# Mutating a minibinder against the flagellar secretion chaperone FliS

The target was the flagellar secretion chaperone FliS from an unclassified member of the Cyanobacteriota.

Target sequence: MNQYAPYVNTYKNQRVETASPETLIIMLYDGAIRFLNVAKSAQADGDIETFHNHVVKAQRIVFELMASLDMEIGGEVAGNLYRLYDYLHSQLIQADLKTNVLLLDEVQTHLRELRDSWQQAIEISKKGESASGQASDQNDSAQGSRSGNVYSA

Starting binder sequence: MTRRERFERRYRRVVAKLRARIADAASDRERNLLLRYLMVARLARNNPDPDSPFVVLFDQVERAVER

Here is the predicted structure of the unmutated complex.
């Protein structure tokens, strides 16, 4: 049943050889977002098999993000992040069952928010080491960060 | 002082403490945990709706670093 673990490990090993642990999380987010882009294009073309296969690939990455949480030392924060990822995983299952691209868009929006916040955390953690990190915030998520309506939608 | 202004003061204090603890982290596991706390702080700042689960998560991070 769990034949996925060897494939994920091989995939991760090719990326992990030179990547820091925090960069691996970025790669997982980016991979899931990319698979969902492919799934949306496939659905638009009527290619249900490619749609399904890529939604499943994104589901596996979200599971890997859940597995990346350190539940032994991460306490209640790790538990609540786990529940958030579990919600996203459930939404991907529903999107696959219903062939519903709007649910994929919702999951992608959340994955981008998580990825961007993780990347910002990495950059903030390095500002004491490097003074040149501030200028890159000019992309200033002004258009994309009005997620205050996430709960009202 | 508004709720947003109070949150921004808490946010800056929490971020400063997290950066110091990340600099002193003894292991990659501890460093990764502290980075996740910092990610939660950013999520809460980027999603200031008081009903957001990120605000509740931020409260938990704040208590963890102020101990």

All structures and outcomes described here were predicted by computation, and none was measured.

Candidate 1. Judged against the starting design, the first incumbent, alanine in place of the binder's Leu35 greatly diminished predicted binding. On the binder's second helix, the leucine had rested against the target's Glu22 and Trp118. The variant could not be placed reliably on the target, suggesting that a methyl group was too small to fill this site.

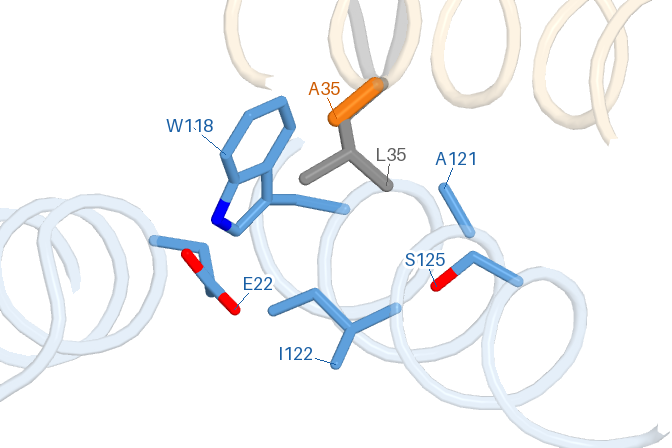
Alanine in place of Leu35, overlaid on the earlier pose near the target's Glu22 and Trp118, with the old side chain gray, the new one orange and target residues blue. Each close-up shows one of several predicted models, with close polar atoms joined by dashes; the description keeps to bonds found in a majority of the models.

Candidate 2. With tyrosine in place of Phe54, on the third helix, the binder's modelled hold was stronger. Phenylalanine had touched the target's Leu84, whereas tyrosine, with its added hydroxyl, hydrogen-bonded to the target's His110. The pose shifted, and binder Arg31, Met39 and Asn47 gained contacts with the target's Glu129, Leu114 and Glu113, respectively, which may have shared in the benefit. This became the incumbent.

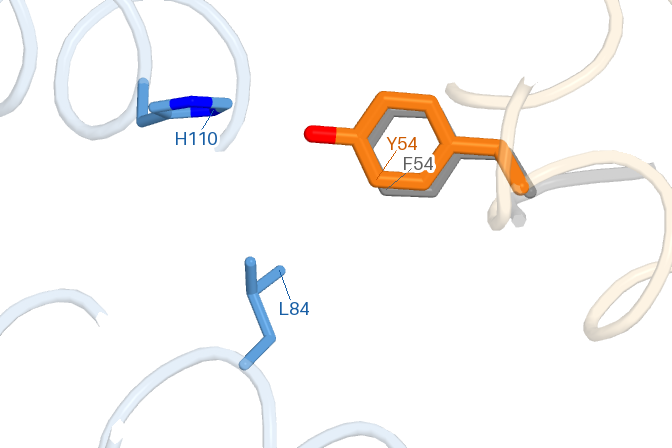
Tyrosine in place of Phe54, with the target's Leu84 and His110.

Candidate 3. With histidine in place of Leu43, on the second helix, affinity was estimated to be far below the incumbent's. Histidine kept leucine's contacts with the target's Glu113, Leu114 and Ser117 and added a hydrogen bond to the serine, but binder Met39 and Asn47 lost their newly gained contacts. A polar ring probably fitted poorly beside the target's leucine.

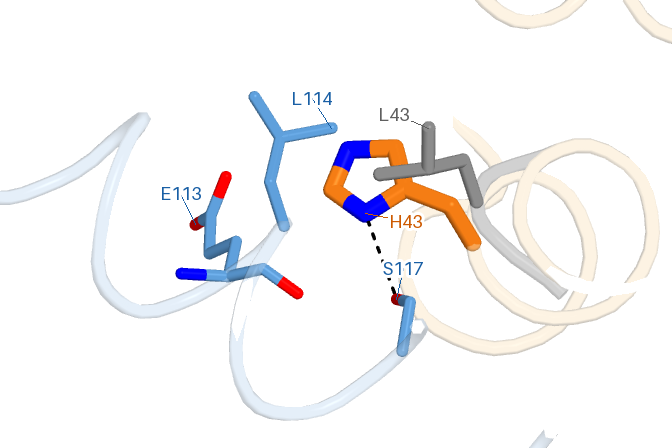
Histidine in place of Leu43, with the target's Glu113, Leu114 and Ser117.

Candidate 4. Lysine in place of Arg31, tryptophan in place of Leu35 and aspartate in place of Asn46 together sharply reduced predicted binding. The original residues had provided salt bridges to the target's Glu22 and Glu129, packing against its Glu22 and Trp118, and a hydrogen bond to its Gln120. No dependable pose emerged. Tryptophan may have been too bulky, but its effect could not be separated from the others.

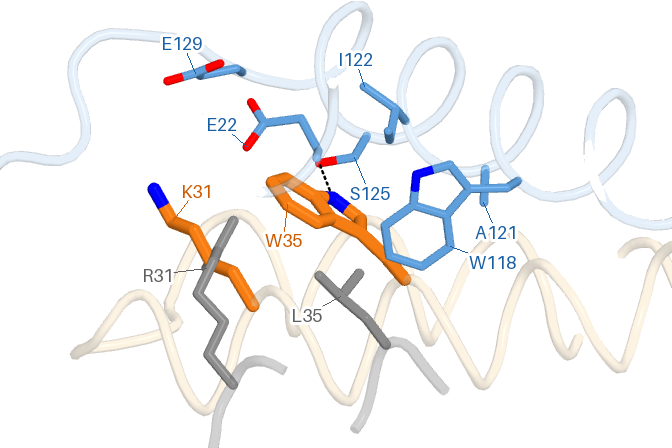
Tryptophan in place of Leu35 and lysine in place of Arg31, with the target's Glu22, Trp118 and Glu129.

Candidate 5. Histidine in place of Gln60 weakened the binder's computed hold. From the third helix, glutamine had touched the target's Glu76 and hydrogen-bonded to its Asn80. Histidine bonded to both, while binder Arg31 lost its salt bridge to the target's Glu129. The local contacts did not explain the decline.

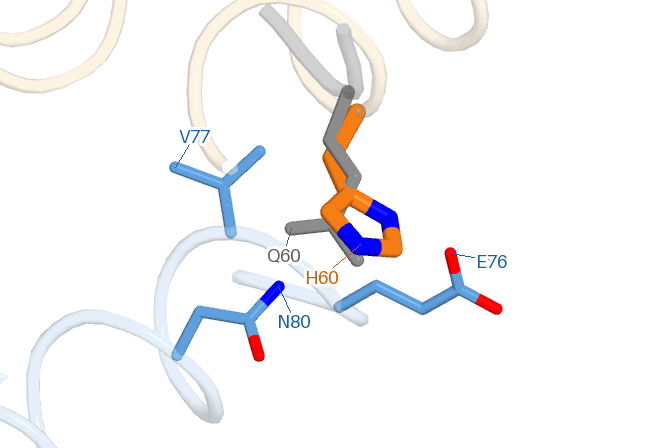
Histidine in place of Gln60, with the target's Glu76, Val77 and Asn80.

Candidate 6. Isoleucine in place of Leu43 gave a lower estimated affinity than the incumbent's. It still met the target's Glu113 and Leu114 but no longer its Ser117. Binder Tyr54 gained packing on the target's His110, while the binder's Arg31 and Asn46 lost their links to the target's Glu129 and Gln120. Since the two side chains are isomers, shape apparently mattered as well as hydrophobicity.

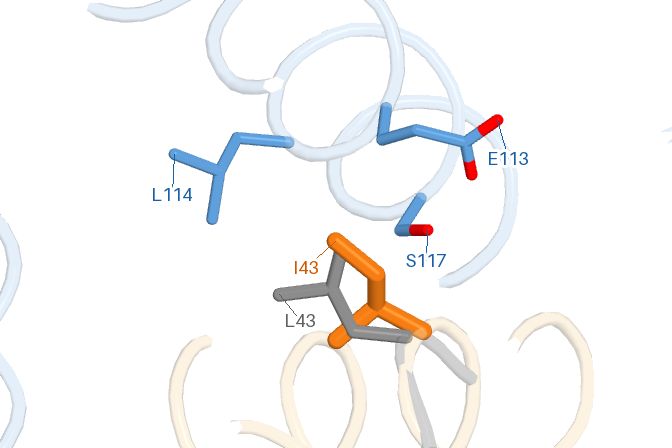
Isoleucine in place of Leu43, with the old binder overlaid on the new pose near the target's Glu113, Leu114 and Ser117.

Candidate 7. Against the incumbent, leucine in place of Arg29 conferred much poorer predicted binding. Early in the second helix, arginine had formed a salt bridge with Asp70 in a target loop and lain against the nearby Ile73. Leucine kept only the isoleucine contact, and binder Arg31 parted from the target's Glu22. This acidic loop seemed to favor a positive partner.

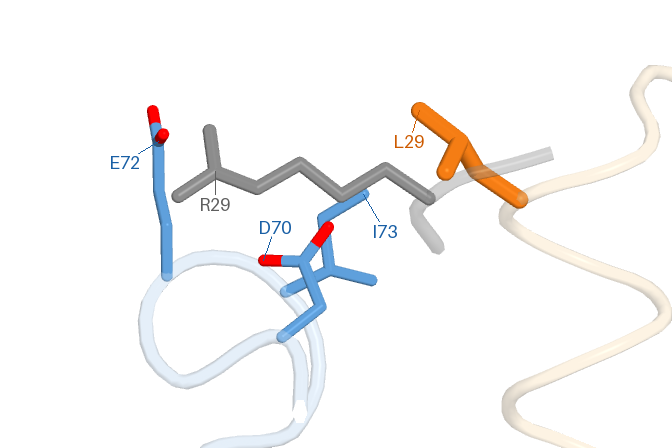
Leucine in place of Arg29, with the target's Asp70, Glu72 and Ile73.

Candidate 8. With alanine in place of Val15, methionine in place of Arg29 and lysine in place of Leu33, the modelled hold was far weaker. Position 15, on the first helix, lost a marginal contact with the target's Ile124. Positions 29 and 33 both stayed against the target's Ile73, but the salt bridges to its Asp70 and Glu129 disappeared. Removing Arg29's charge was a plausible cause, though not an isolated one.

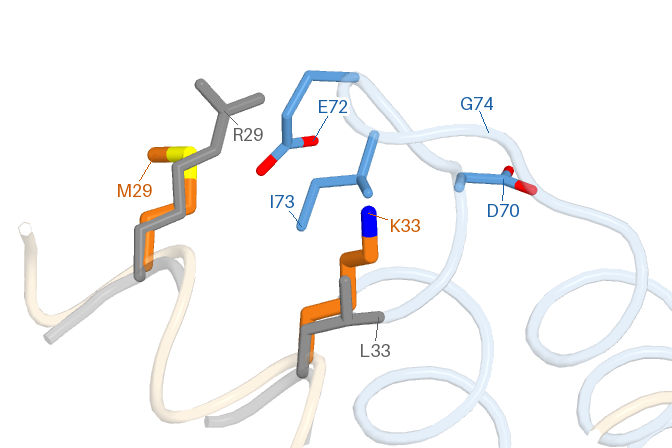
Methionine in place of Arg29 and lysine in place of Leu33, with the target's Asp70, Glu72, Ile73 and Gly74.

Candidate 9. The affinity estimated for leucine in place of Asn47 fell far short of the incumbent's. From a binder loop, asparagine had hydrogen-bonded to the target's Glu113, which leucine could only lean against. Leaving that carboxylate without its partner probably cost more than was gained from a new contact between binder Arg36 and the target's Ser68.

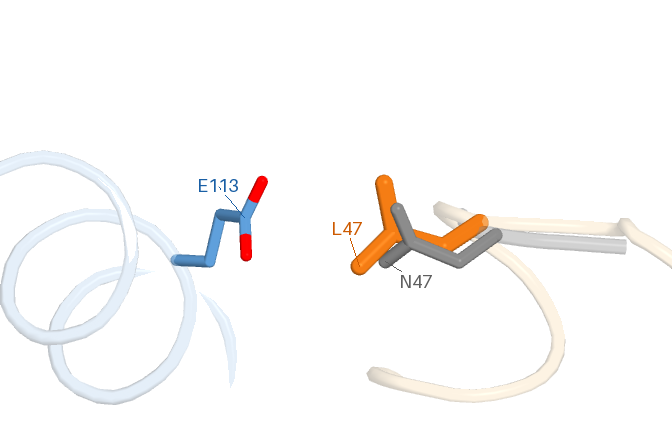
Leucine in place of Asn47, with the target's Glu113.

Candidate 10. Lysine in place of Arg19, tyrosine in place of Leu38 and arginine in place of Leu43 greatly diminished predicted binding. Lysine stayed on the target's Ile124, tyrosine traded the target's Ser125 for its Gln120, and arginine lost the target's Ser117. The pose moved, adding some packing but breaking the hydrogen bonds from binder Arg42, Asn46 and Asn47. The larger side chains may have displaced the second helix, but no single mutation could be blamed.

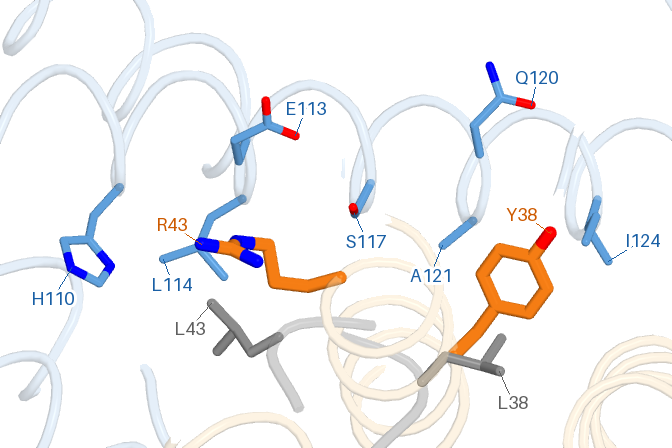
Tyrosine in place of Leu38 and arginine in place of Leu43, with the target's Glu113, Leu114, Gln120, Ala121 and Ile124.

Candidate 11. In the variant with histidine in place of Arg42, the computed hold was weaker. This second-helix position still touched the target's Ser117 and Gln120 and exchanged its Ile124 for Ala121. Hydrogen bonds to that glutamine vanished from both position 42 and binder Asn46, so the rigid ring may have unsettled its surroundings.

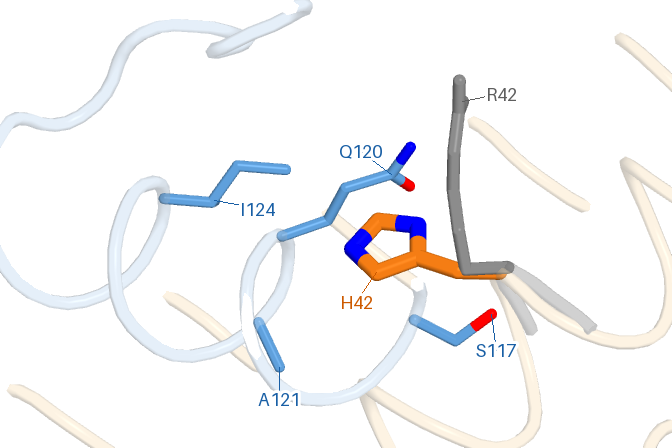
Histidine in place of Arg42, with the target's Ser117, Gln120, Ala121 and Ile124.

Candidate 12. Tyrosine in place of Arg63 lowered the estimated affinity. Near the end of the third helix, arginine had paired with the target's Glu76, whereas the uncharged tyrosine found no lasting partner. Binder Gln60 and Met39 also lost packing on the target's Glu76 and Leu114. The salt bridge had probably helped secure this helix.

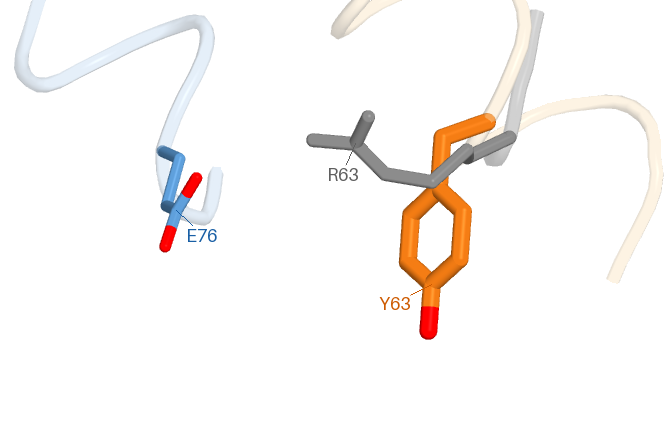
Tyrosine in place of Arg63, with the target's Glu76.

Candidate 13. Compared with the incumbent, tyrosine in place of Arg29 left predicted binding much poorer. Like leucine and methionine before it, tyrosine reached the target's Ile73 but gave up its Asp70, and binder Arg31 again lost a salt bridge, here to the target's Glu129. Aromatic bulk appeared to be no substitute for charge.

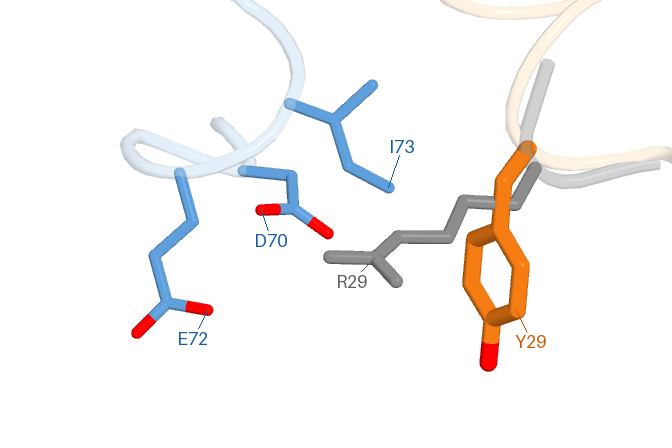
Tyrosine in place of Arg29, with the target's Asp70, Glu72 and Ile73.

Candidate 14. Methionine in place of Arg36 strengthened the modelled hold. From the second helix, arginine had hydrogen-bonded to the target's Ser68 and touched its Leu69 and Trp118. Methionine kept the tryptophan and settled against the target's Val77, Ala78 and Leu81, while binder Leu57 joined it on Leu81 and binder Met39 and Val40 withdrew. A flexible nonpolar chain likely suited this hydrophobic patch better than a charge did. This became the incumbent, carrying Tyr54 and Met36.

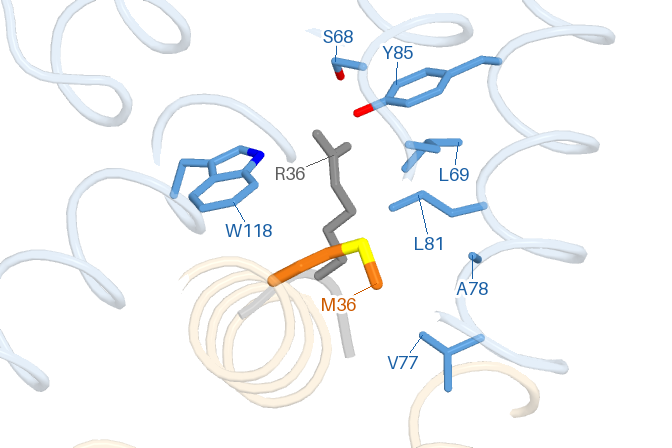
Methionine in place of Arg36, with the target's Ser68, Leu69, Val77, Ala78, Leu81 and Trp118.

Candidate 15. With aspartate in place of Gln60, estimated affinity was close to the incumbent's. Aspartate preserved the hydrogen bond to the target's Asn80 and touched its Val77, but brought a negative charge near its Glu76. These effects may have balanced, and the mutation was not kept.

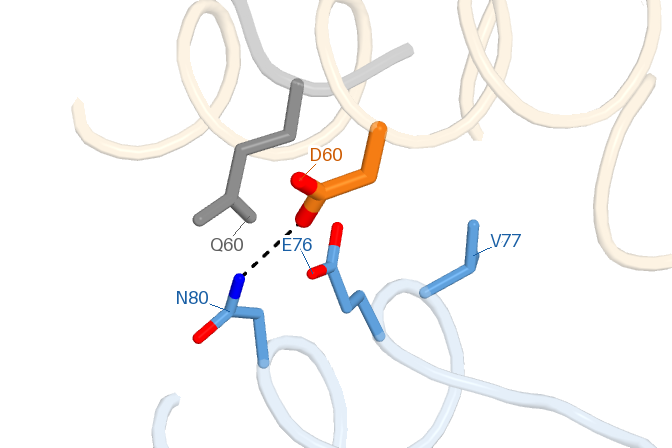
Aspartate in place of Gln60, with the target's Glu76, Val77 and Asn80.

Candidate 16. Asparagine in place of Leu33 conferred essentially no change in predicted binding. It retained leucine's contact with the target's Ile73 and added a hydrogen bond to that residue's backbone, while binder Tyr37 gained contact with the target's Gly74. The bond perhaps only compensated for a less hydrophobic side chain. Leucine stayed.

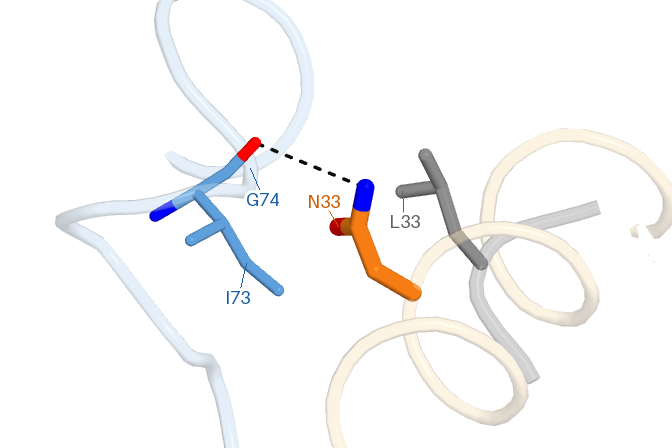
Asparagine in place of Leu33, with the target's Ile73 and Gly74.

Candidate 17. With phenylalanine in place of Asn32, isoleucine in place of Val40 and valine in place of Arg42, all on the second helix, the computed hold was stronger. Asparagine had made no consistent contact, but phenylalanine nestled against the target's Pro21, Glu22, Ile25 and Trp118. Position 40 still only grazed the target's Val77. Valine at 42 gave up the hydrogen bond to the target's Gln120 but packed against it, Ser117 and Ala121. The new aromatic packing was an appealing explanation, although it was never tested alone. All three mutations entered the incumbent.

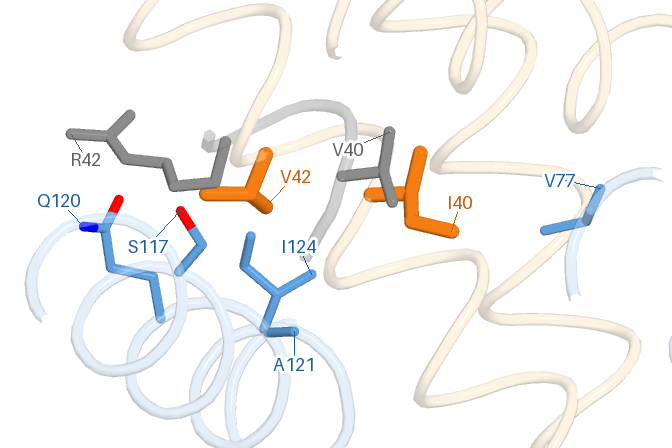
Valine in place of Arg42 and isoleucine in place of Val40, with the target's Val77, Ser117, Gln120 and Ala121.

Candidate 18. Leucine in place of Ile22 left the estimated affinity about level with the incumbent's. From the first helix, either side chain merely brushed the target's Ser125, which may be why the swap mattered little. Binder Leu33 and Tyr37 lost their contacts with the target's Gly74, and the mutation was not retained.

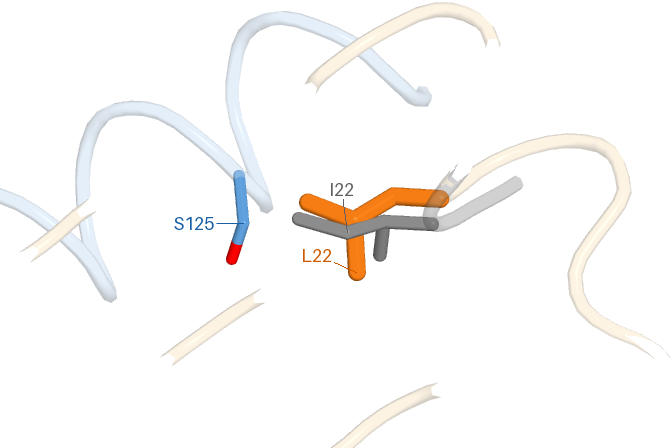
Leucine in place of Ile22, with the target's Ser125.

Candidate 19. Isoleucine in place of Met36, tyrosine in place of Met39 and arginine in place of Val42 sharply diminished predicted binding. The methionines had flanked the target's Trp118 and reached its Leu81 and Leu114, and valine had lain by its Ser117, Gln120 and Ala121. The variant yielded no trustworthy pose. Earlier incumbents had accommodated Arg42, so the stiffer replacements for methionine were the likelier cause, though this was unproven.

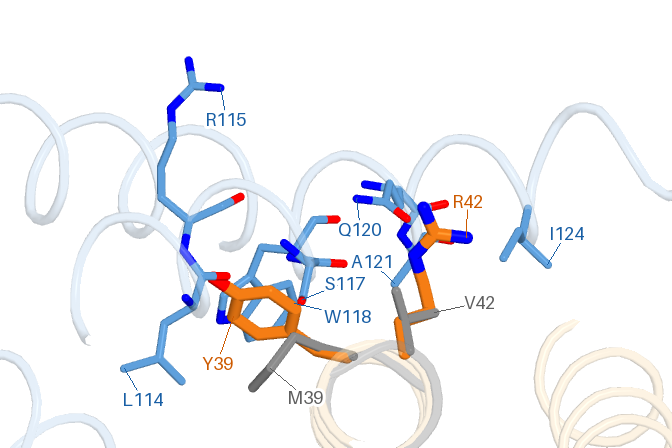
Tyrosine in place of Met39 and arginine in place of Val42, overlaid on the earlier pose near the target's Leu114, Ser117, Trp118 and Gln120.

Candidate 17 was the best overall, with a confidently modelled interface and far better predicted binding than the start. It carried Phe32, Met36, Ile40, Val42 and Tyr54.

Final binder sequence: MTRRERFERRYRRVVAKLRARIADAASDRERFLLLMYLMIAVLARNNPDPDSPYVVLFDQVERAVER

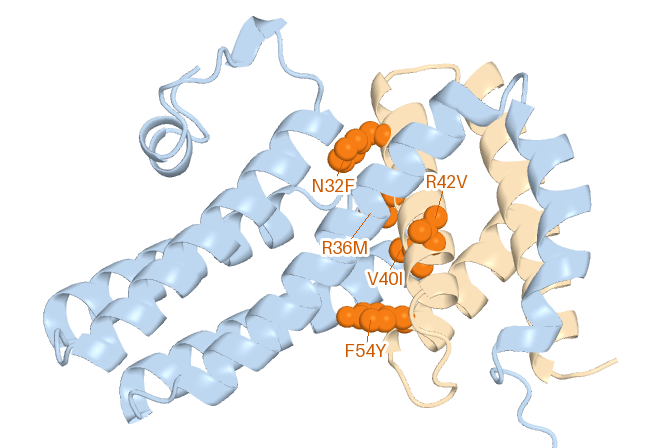
The final complex, with the target pale blue, the binder pale orange and side chains that differ from the start as orange spheres.

The predictions favored a binder whose second helix laid well-fitted nonpolar side chains around the target's Trp118, Leu81 and Leu114. That meant leucine at binder positions 35 and 43 and methionine at 36, accompanied in the best design by Phe32, Met39 and Val42, whose separate contributions remained unknown. Around this core, they favored arginine at binder positions 29 and 63, facing the target's Asp70 and Glu76, and hydrogen bonds from binder Asn47 and Tyr54 to the target's Glu113 and His110. Binder positions 22, 33 and 60 each tolerated one substitution without gain.

The predictions argued against shrinking the binder's Leu35, reshaping Leu43 or making it polar, removing the charge at 29 or 63, making Asn47 hydrophobic, and placing histidine at 42 or 60. An extra hydrogen bond was no guarantee of improvement, particularly when contacts elsewhere were lost.